# Designing a minibinder against adenylate kinase

The binder covers a surface of adenylate kinase from Pseudomonadota where an exposed strand edge lies beside a hydrophobic patch ringed by arginines. Its 63 residues form two helices and a strand that pairs with that edge. All structures and binding outcomes here are computed predictions, not measurements.

Target sequence: MARDDDSPAAEHSPGLDLGRRLIIRDIEIAGSGVIILTGPSSCGKGEIAKAMCELLSISRDRWLSMGDILRRTYERARSPEFVRLLEERYSISDKVPILDCIDTTPELARKVEEQSVALAAALAEKRGASADWRTASQLDWLEYCTTHGLLVPNRWTQALIAADIQQLPDLHRKIFLLDGYPRTRVAAERLLEDLSALGLPVLKVLHLSISKQEMLHRAGLRGRIDDDKASLLKRFDFYIESVQPSVDYLKEKLGADRIALIDAHQPHYTIVNGESRFDLDRSIESVVRSALRGLGLPRFVIGRMLASRDARALDDQLAAQ

Starting binder: MEEREEAEKELEKFFEEIEKKIREGKDFSKEELKKLLEEFQAMLYKIFDRNFKMRIFFEVEIR

In silico complex, binder last:
Amino acid sequence: MARDDDSPAAEHSPGLDLGRRLIIRDIEIAGSGVIILTGPSSCGKGEIAKAMCELLSISRDRWLSMGDILRRTYERARSPEFVRLLEERYSISDKVPILDCIDTTPELARKVEEQSVALAAALAEKRGASADWRTASQLDWLEYCTTHGLLVPNRWTQALIAADIQQLPDLHRKIFLLDGYPRTRVAAERLLEDLSALGLPVLKVLHLSISKQEMLHRAGLRGRIDDDKASLLKRFDFYIESVQPSVDYLKEKLGADRIALIDAHQPHYTIVNGESRFDLDRSIESVVRSALRGLGLPRFVIGRMLASRDARALDDQLAAQ
Amino acid sequence: MEEREEAEKELEKFFEEIEKKIREGKDFSKEELKKLLEEFQAMLYKIFDRNFKMRIFFEVEIR
């Protein structure tokens, strides 16, 4: 039992002292409020939101994604109890045709009619019988838009988001992430009204964007395809016309120090078997670093957090060999 | 902003000094380590956005 080389400090056995280091494991944001993540859907926003939640210890039930909320809504609408809830609390009827609703604008009615052939087919499949597209309820339209990548009316997303916020446990003690909302100025106005009524601050808006200069630079690197460049410029103009007004409103109301502009176009490539390949993980990491910096984290803290994560991932890979 | 950058450099220097103490295995207690990490946290809070608090969780890892 005696160990001759064991001094009173057995915890510091000579063979075990090497490699001790201080790790930044997790960060928790205390208090109440929301971090808003907005930007184009094609930039990997969901992967960025996932990484942010993991790094900031935001539990999955506090990540409110507009896309997930819409999908969950129509999936839950198989329950008669939930269908009644949608009508009673959110004024989303499974019986009133969308064309007959008092708040259906002429623009919405035209959009529904433009979809008439595909909508009739979707209704017929759902109902098991031929269906007149004019009989599509508000709930039928919600499902159709969600499954076909179309925008739903702002009132619906406003109501569903507000309800999900109000149902969060510990609403005044824990933060949440709002992902992909607001997407219009009207939605931003309503969101701030709803948050103010609940006494919830907007802690930061992380605006994922692609600068016009960087889009033109990317188009220049592809300089032999002029219509590809024109397509990129049209997407930029659409983004400016659709999303930018909501961010401009938030900046006006909250102040510029609450808005962080994050470059969403930070592509990385690696050489694999002599070929250049887009490296999604490194590209997402670059945007995540920028987002964490936009929250105000010191650069060295961000570096230590990500290095610790990468070291654990490498250890897992080596153990699997 | 230069004032923020200076505060971040000071914070990083303080973190590195704590790391040095841990690596060298010098005789300092878990309670002393806790106090140093609380001071680091207080320094971080002074330079961070006043709209919310960040609390950092640390681990001493042995490889």
């Amino acid at each position: 039992m005696a160990r001759d080389d064991d001094s009173p400090a057995a915890e510091h056995s000579p063979g075990l002292d090497l490699g001790r280091r201080l790790i930044i494991r997790d960060i928790e944001i205390a208090g109440s409020g929301v971090i808003i993540l907005t930007g184009p859907s094609s930039c990997g926003k969901g992967e960025i939101a996932k990484a942010m939640c993991e790094l900031l210890s935001i539990s999955r039930d506090r990540w409110l994604s507009m896309g997930d909320i819409l999908r969950r809504t129509y999936e839950r609408a198989r329950s008669p109890e939930f269908v009644r809830l949608l009508e009673e609390r959110y004024s989303i009827s499974d019986k009133v045709p969308i064309l007959d609703c008092i708040d259906t604008t002429p623009e919405l009615a035209r959009k529904v009619e433009e979809q008439s052939v595909a909508l009739a087919a979707a209704l017929a499949e759902k109902r098991g019988a031929s269906a007149d597209w004019r009989t599509a309820s508000q709930l039928d339209w919600l499902e159709y838009c969600t499954t076909h990548g179309l925008l739903v009316p702002n009132r619906w997303t406003q109501a569903l988001i507000a309800a999900d916020i109000q149902q969060l446990p510990d609403l005044h003690r824990k933060i949440f992430l709002l992902d992909g909302y607001p997407r219009t100025r009207v939605a931003a106005e309503r969101l701030l009204e709803d948050l103010s009524a609940l006494g919830l601050p907007v802690l930061k808006v992380l605006h994922l964007s692609i600068s016009k200069q960087e889009m033109l630079h990317r188009a220049g690197l592809r300089g032999r395809i002029d219509d590809d460049k024109a397509s990129l410029l049209k997407r930029f103009d659409f983004y400016i016309e659709s999303v930018q007004p909501s961010v401009d409103y938030l900046k006006e109301k909250l102040g510029a120090d609450r808005i962080a502009l994050i470059d969403a176009h930070q592509p990385h490539y690696t050489i694999v078997n002599g070929e250049s390949r887009f490296d999604l993980d490194r590209s997402i990491e670059s945007v995540v670093r920028s987002a964490l910096r936009g929250l105000g984290l010191p650069r060295f803290v961000i570096g230590r957090m990500l290095a610790s994560r990468d070291a654990r991932a490498l250890d897992d890979q080596l153990a699997a060999q | 902003m230069e004032e923020r950058e200076e505060a971040e450099k000071e914070l990083e220097k303080f973190f590195e000094e704590i790391e040095k103490k841990i690596r060298e295995g010098k005789d300092f207690s878990k309670e002393e380590l806790k106090k140093l990490l609380e001071e680091f946290q207080a320094m971080l809070y002074k330079i961070f956005d006043r709209n919310f608090k960040m609390r950092i969780f640390f681990e001493v890892e042995i490889r």

Each variant is built on, and compared with, the best design so far. Residues are the binder's unless marked as the target's.

## The first helix and the strand pairing

What does Arg4→Glu + Glu19→Tyr do?

Result: The pair is predicted to weaken binding. Both positions lie in the first helix. Glu4 removes a like-charge pairing with target Arg293 but loses a hydrogen bond to the backbone of target Gly296. Tyr19 lies against target Arg21 and Leu22, but cannot keep glutamate's salt bridge to target Arg304. Either loss could be responsible.

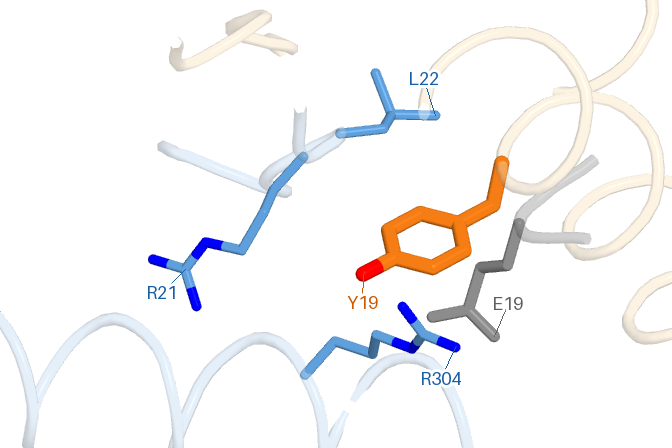
Glu19→Tyr beside target Arg21, Leu22 and Arg304, with the old side chain gray, the new one orange and the target's residues blue. These views use one predicted model apiece and draw its polar contacts as dashes; the discussion ignores those that don't recur across predictions.

How does Glu8→Lys + Leu44→Gln + Lys53→Glu + Glu61→His fare?

Result: The modelled interface deteriorates sharply. Lys8 gives up the salt bridge to target Arg293, and polar Gln44, in the second helix, no longer rests on target Pro298. Positions 53 and 61 keep their backbone hydrogen bonds, so the first two substitutions are the likelier causes.

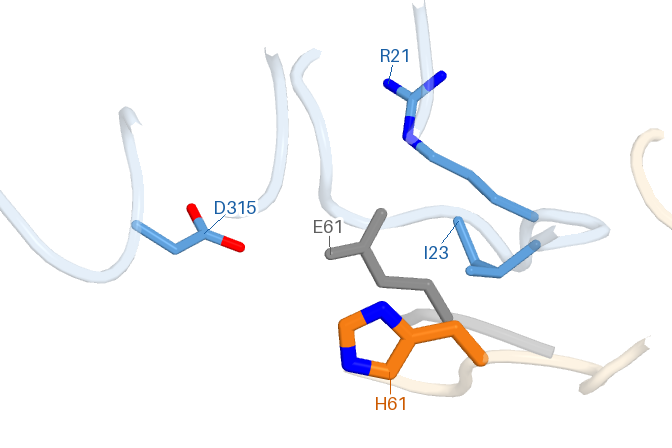
Glu61→His with target Arg21, Ile23 and Asp315.

What follows from Glu8→Trp + Ile22→Val + Ile56→Leu + Val60→Ala?

Result: This set is expected to hurt considerably. The binder shifts, and the bridge to target Arg293 is again missing. Val22 loses target Leu22, while in the strand Leu56 keeps target Ile27 but loses target Ile24. Ala60 settles against target Leu22, apparently without compensating.

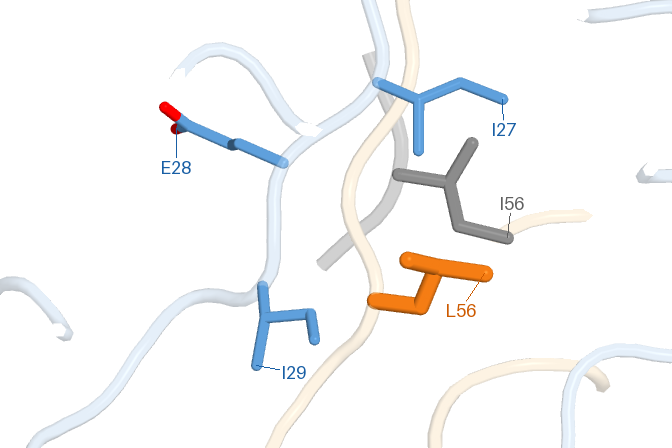
Ile56→Leu near target Ile27, Glu28 and Ile29, with the old binder laid onto the new pose.

What about Glu5→Val + Glu24→Leu + Asp49→Pro + Ile56→Val?

Result: Predicted binding is essentially unchanged. Val5 loses salt bridges to target Arg293 and Arg299, and Pro49 loses one to target Lys204, suggesting that these are dispensable. Leu24 only grazes target Leu18. Val56, branched like isoleucine and well suited to a strand, still contacts target Ile24 and Ile27.

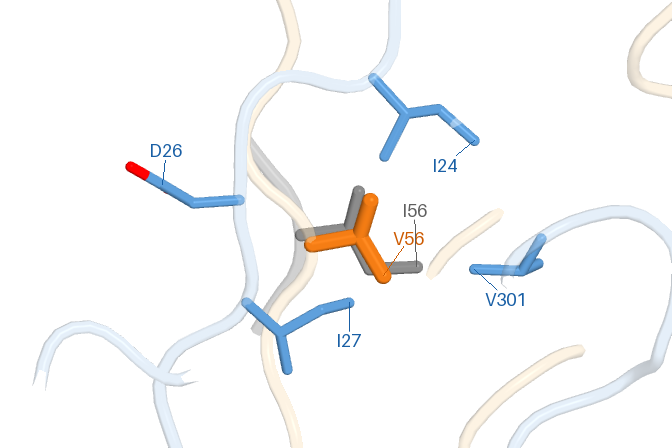
Ile56→Val among target Ile24, Asp26, Ile27 and Val301.

## Side chains around the hydrophobic patch

How does the interface respond to Leu11→Thr + Ile22→Leu + Phe48→Leu + Arg55→His?

Result: The modelled interface holds about level. Thr11 still meets target Phe300, and Leu22 keeps target Arg20 and Leu22, adding a hydrogen bond to the arginine. Leu48 retains target Leu297, and His55 preserves the backbone pairing with target Glu28. Most contacts survive, which may explain the tolerance.

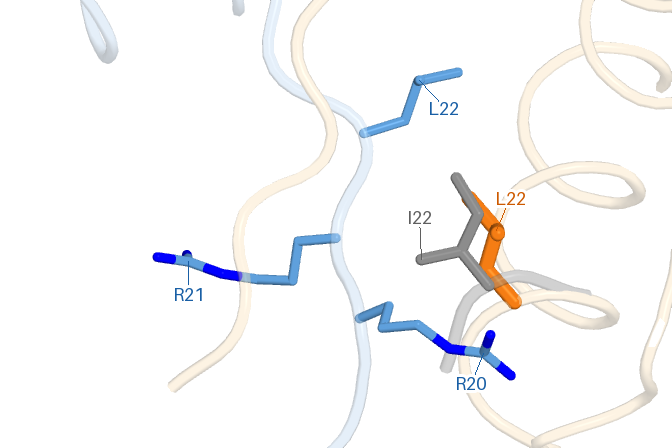
Ile22→Leu beside target Arg20, Arg21 and Leu22.

What happens with Glu8→Arg + Leu11→Val + Phe52→His + Phe58→Pro?

Result: The combination is predicted to weaken binding greatly. The variant cannot be placed reliably, so its contacts are unknown. Previously, Phe52 covered target Ile29 and Leu203, and Phe58 covered target Leu22 and Ile24. Proline disrupts strands, and Arg8 replaces an acid that paired with target Arg293; both are plausible causes.

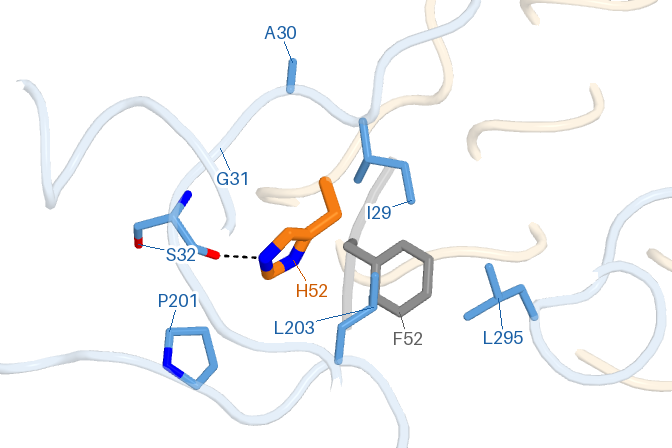
Phe52→His with target Ile29, Ala30, Gly31, Ser32, Pro201, Leu203 and Leu295.

## The end of the first helix and the strand surface

What is the effect of Glu24→Tyr + Gly25→Asp?

Result: The pair is expected to enhance affinity and becomes the best design so far. Neither original residue, at the turn out of the first helix, made steady contact. Now Tyr24 lies across target Pro14, Leu16 and Asp17, Asp25 forms a backbone hydrogen bond with target Arg20, and neighboring Arg23 gains a salt bridge to target Asp17. The broad ring plausibly reaches a loop that leucine only grazed, though the two substitutions share the credit.

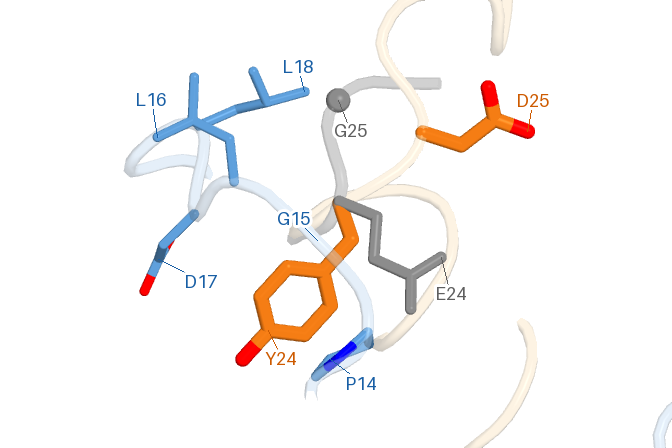
Glu24→Tyr + Gly25→Asp by target Pro14 through Leu18, with the old binder laid onto the new pose.

Where does Lys20→Ala + Phe48→Leu + Phe57→Asn + Glu59→Gln lead?

Result: The modelled interface improves, and all four substitutions are carried forward. Asn57 and Gln59 keep the strand's backbone pairing while adding hydrogen bonds to target Asp26 and Arg25, respectively. Amides suit this charged face of the strand, which may explain the gain, though no substitution is isolated. Position 20 makes no steady contact either way, and Leu48 merely brushes target Gly296.

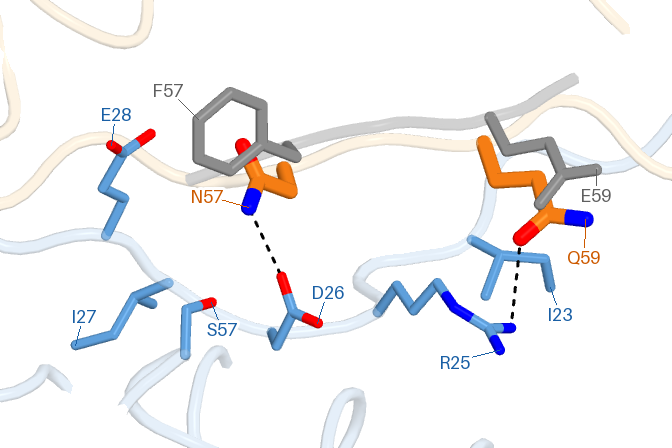
Phe57→Asn + Glu59→Gln with target Ile23, Arg25, Asp26, Ile27, Glu28 and Ser57.

What does Leu11→Phe + Glu19→Tyr + Arg23→Asp + Met54→Ile bring?

Result: A large drop in affinity is expected. Tyr19 again forfeits the bridge to target Arg304, and Asp23 cannot pair with the equally acidic target Asp17. Flexible Met54 reached target Ile27, Ile29, Leu295 and Leu297, whereas Ile54 reaches only the last. Phe11 stays on target Phe300, so the other three look more costly.

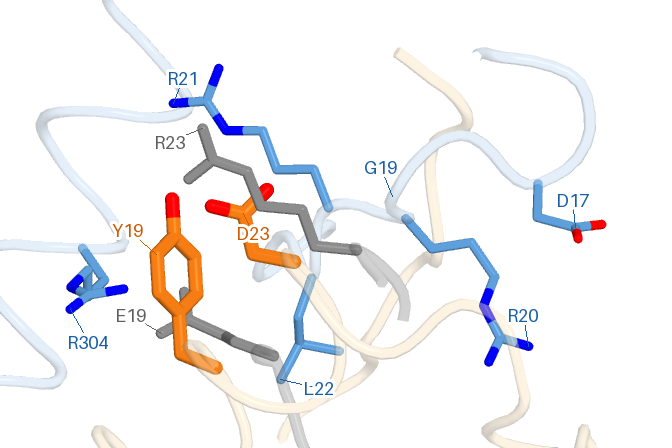
Arg23→Asp + Glu19→Tyr with target Asp17, Gly19, Arg20, Arg21, Leu22 and Arg304.

How does Glu8→Asp + Phe15→Met + Arg23→Leu + Tyr24→Leu compare?

Result: These substitutions are expected to hurt. Leu23 loses the bridge to target Asp17, and Leu24 leaves the target loop that tyrosine covered. Met15 no longer reaches target Ile24. The shorter Asp8 keeps its bridge to target Arg293 but loses a hydrogen bond to the backbone of target Arg299. The cost may be spread among them.

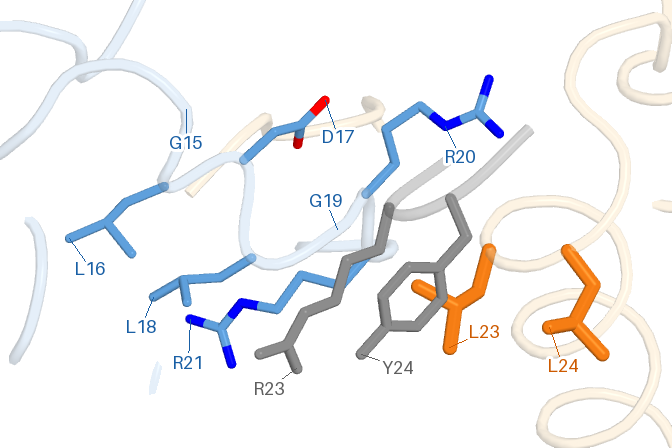
Arg23→Leu + Tyr24→Leu alongside target Gly15 through Arg21.

What comes of Glu12→Asp + Glu19→Arg + Lys26→Met + Phe58→Leu?

Result: Predicted binding weakens severely. No dependable arrangement of the complex emerges, so explanations are tentative. Glu12 had touched target Phe300, and Lys26 target Leu18. Arg19 would set a positive charge by target Arg304, and Leu58 may cover target Leu22 and Ile24 less fully than phenylalanine.

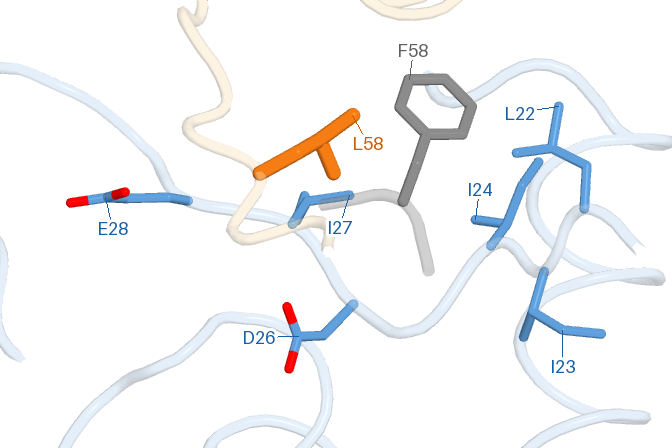
Phe58→Leu near target Leu22, Ile23, Ile24, Asp26, Ile27 and Glu28, with the variant laid onto the earlier design's pose.

## The rim of the interface

What does Glu32→Arg + Leu48→Met change?

Result: Expected affinity stays about the same. Position 32, in the second helix, remains out of steady contact. Met48, in the loop before the strand, lies against target Gly296 and Leu297 as phenylalanine once did. This site seems to accept several hydrophobic shapes.

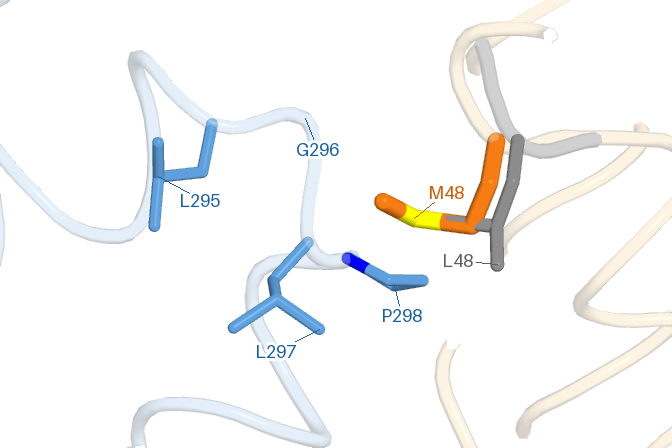
Leu48→Met beside target Leu295, Gly296, Leu297 and Pro298.

How does Glu16→Arg + Ile62→Ala turn out?

Result: The pair is predicted to make little difference. Arg16, in the first helix, brings like charge near target Arg304, which glutamate hardly touched. Ala62 gives up most of isoleucine's contact with target Arg20. Both sites may be too peripheral to matter much.

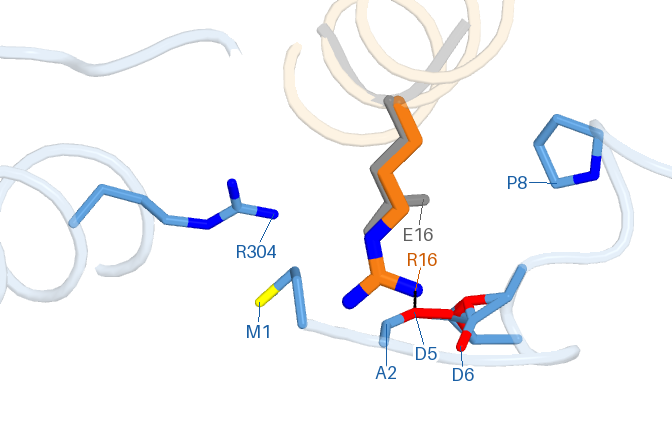
Glu16→Arg with target Met1, Ala2, Asp5, Asp6, Pro8 and Arg304.

What is the outcome of Gln59→Glu + Arg63→Lys?

Result: The modelled interface neither improves nor deteriorates appreciably. Glu59 trades a hydrogen bond to target Arg25 for a salt bridge, so either partner seems acceptable. Terminal Lys63 sheds both contact and repulsion with target Arg21, while keeping its backbone bond to target Gly19.

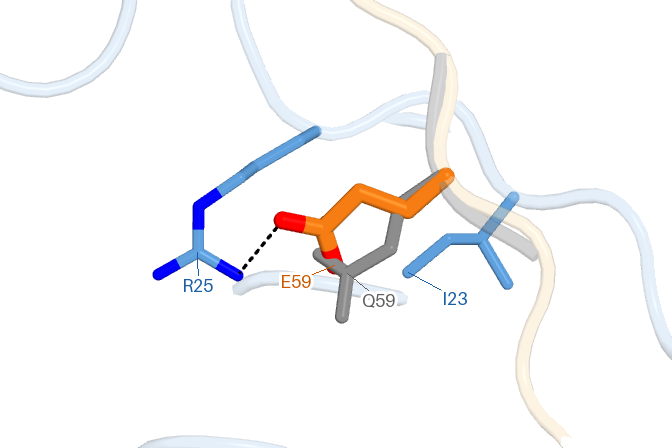
Gln59→Glu with target Ile23 and Arg25.

## What this target wants

The best design carries Lys20→Ala + Glu24→Tyr + Gly25→Asp + Phe48→Leu + Phe57→Asn + Glu59→Gln. It is predicted to bind far more strongly than the starting binder, with a confidently modelled interface.

Final binder: MEEREEAEKELEKFFEEIEAKIRYDKDFSKEELKKLLEEFQAMLYKILDRNFKMRINFQVEIR

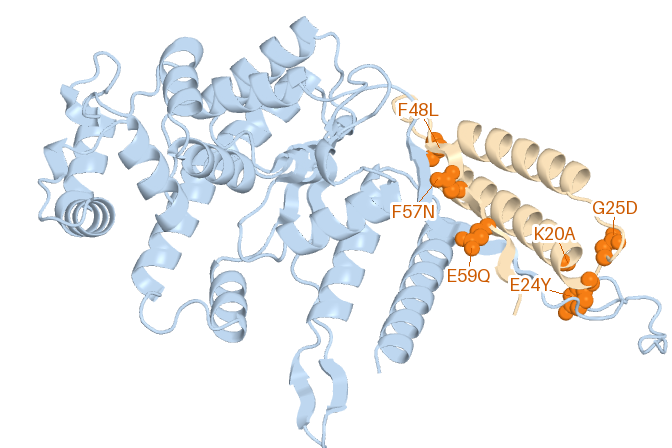
The final complex, with the target pale blue, the binder pale orange and side chains that differ from the start as orange spheres.

Substitutions came in groups, so individual roles remain inferences. The predictions favor an unbroken strand paired with the target's edge. They also favor hydrophobic cover: Phe15 and Phe58 on target Leu22 and Ile24, Leu44 on target Pro298, Phe52 and Met54 around target Ile29, and isoleucine or valine at 56.

Among charged and polar contacts, they favor Glu8 by target Arg293, Glu19 by target Arg304 and Arg23 by target Asp17. Asn57 with glutamine or glutamate at 59 suits the strand's polar face, and Tyr24 with Asp25 extends the interface onto the target's N-terminal loop. Positions 5, 16, 32, 48, 49, 62 and 63 appear tolerant.

The predictions argue against proline or leucine at 58, removing the charges at 8, 19 or 23, and shrinking the hydrophobic cover at 15, 44 or 54.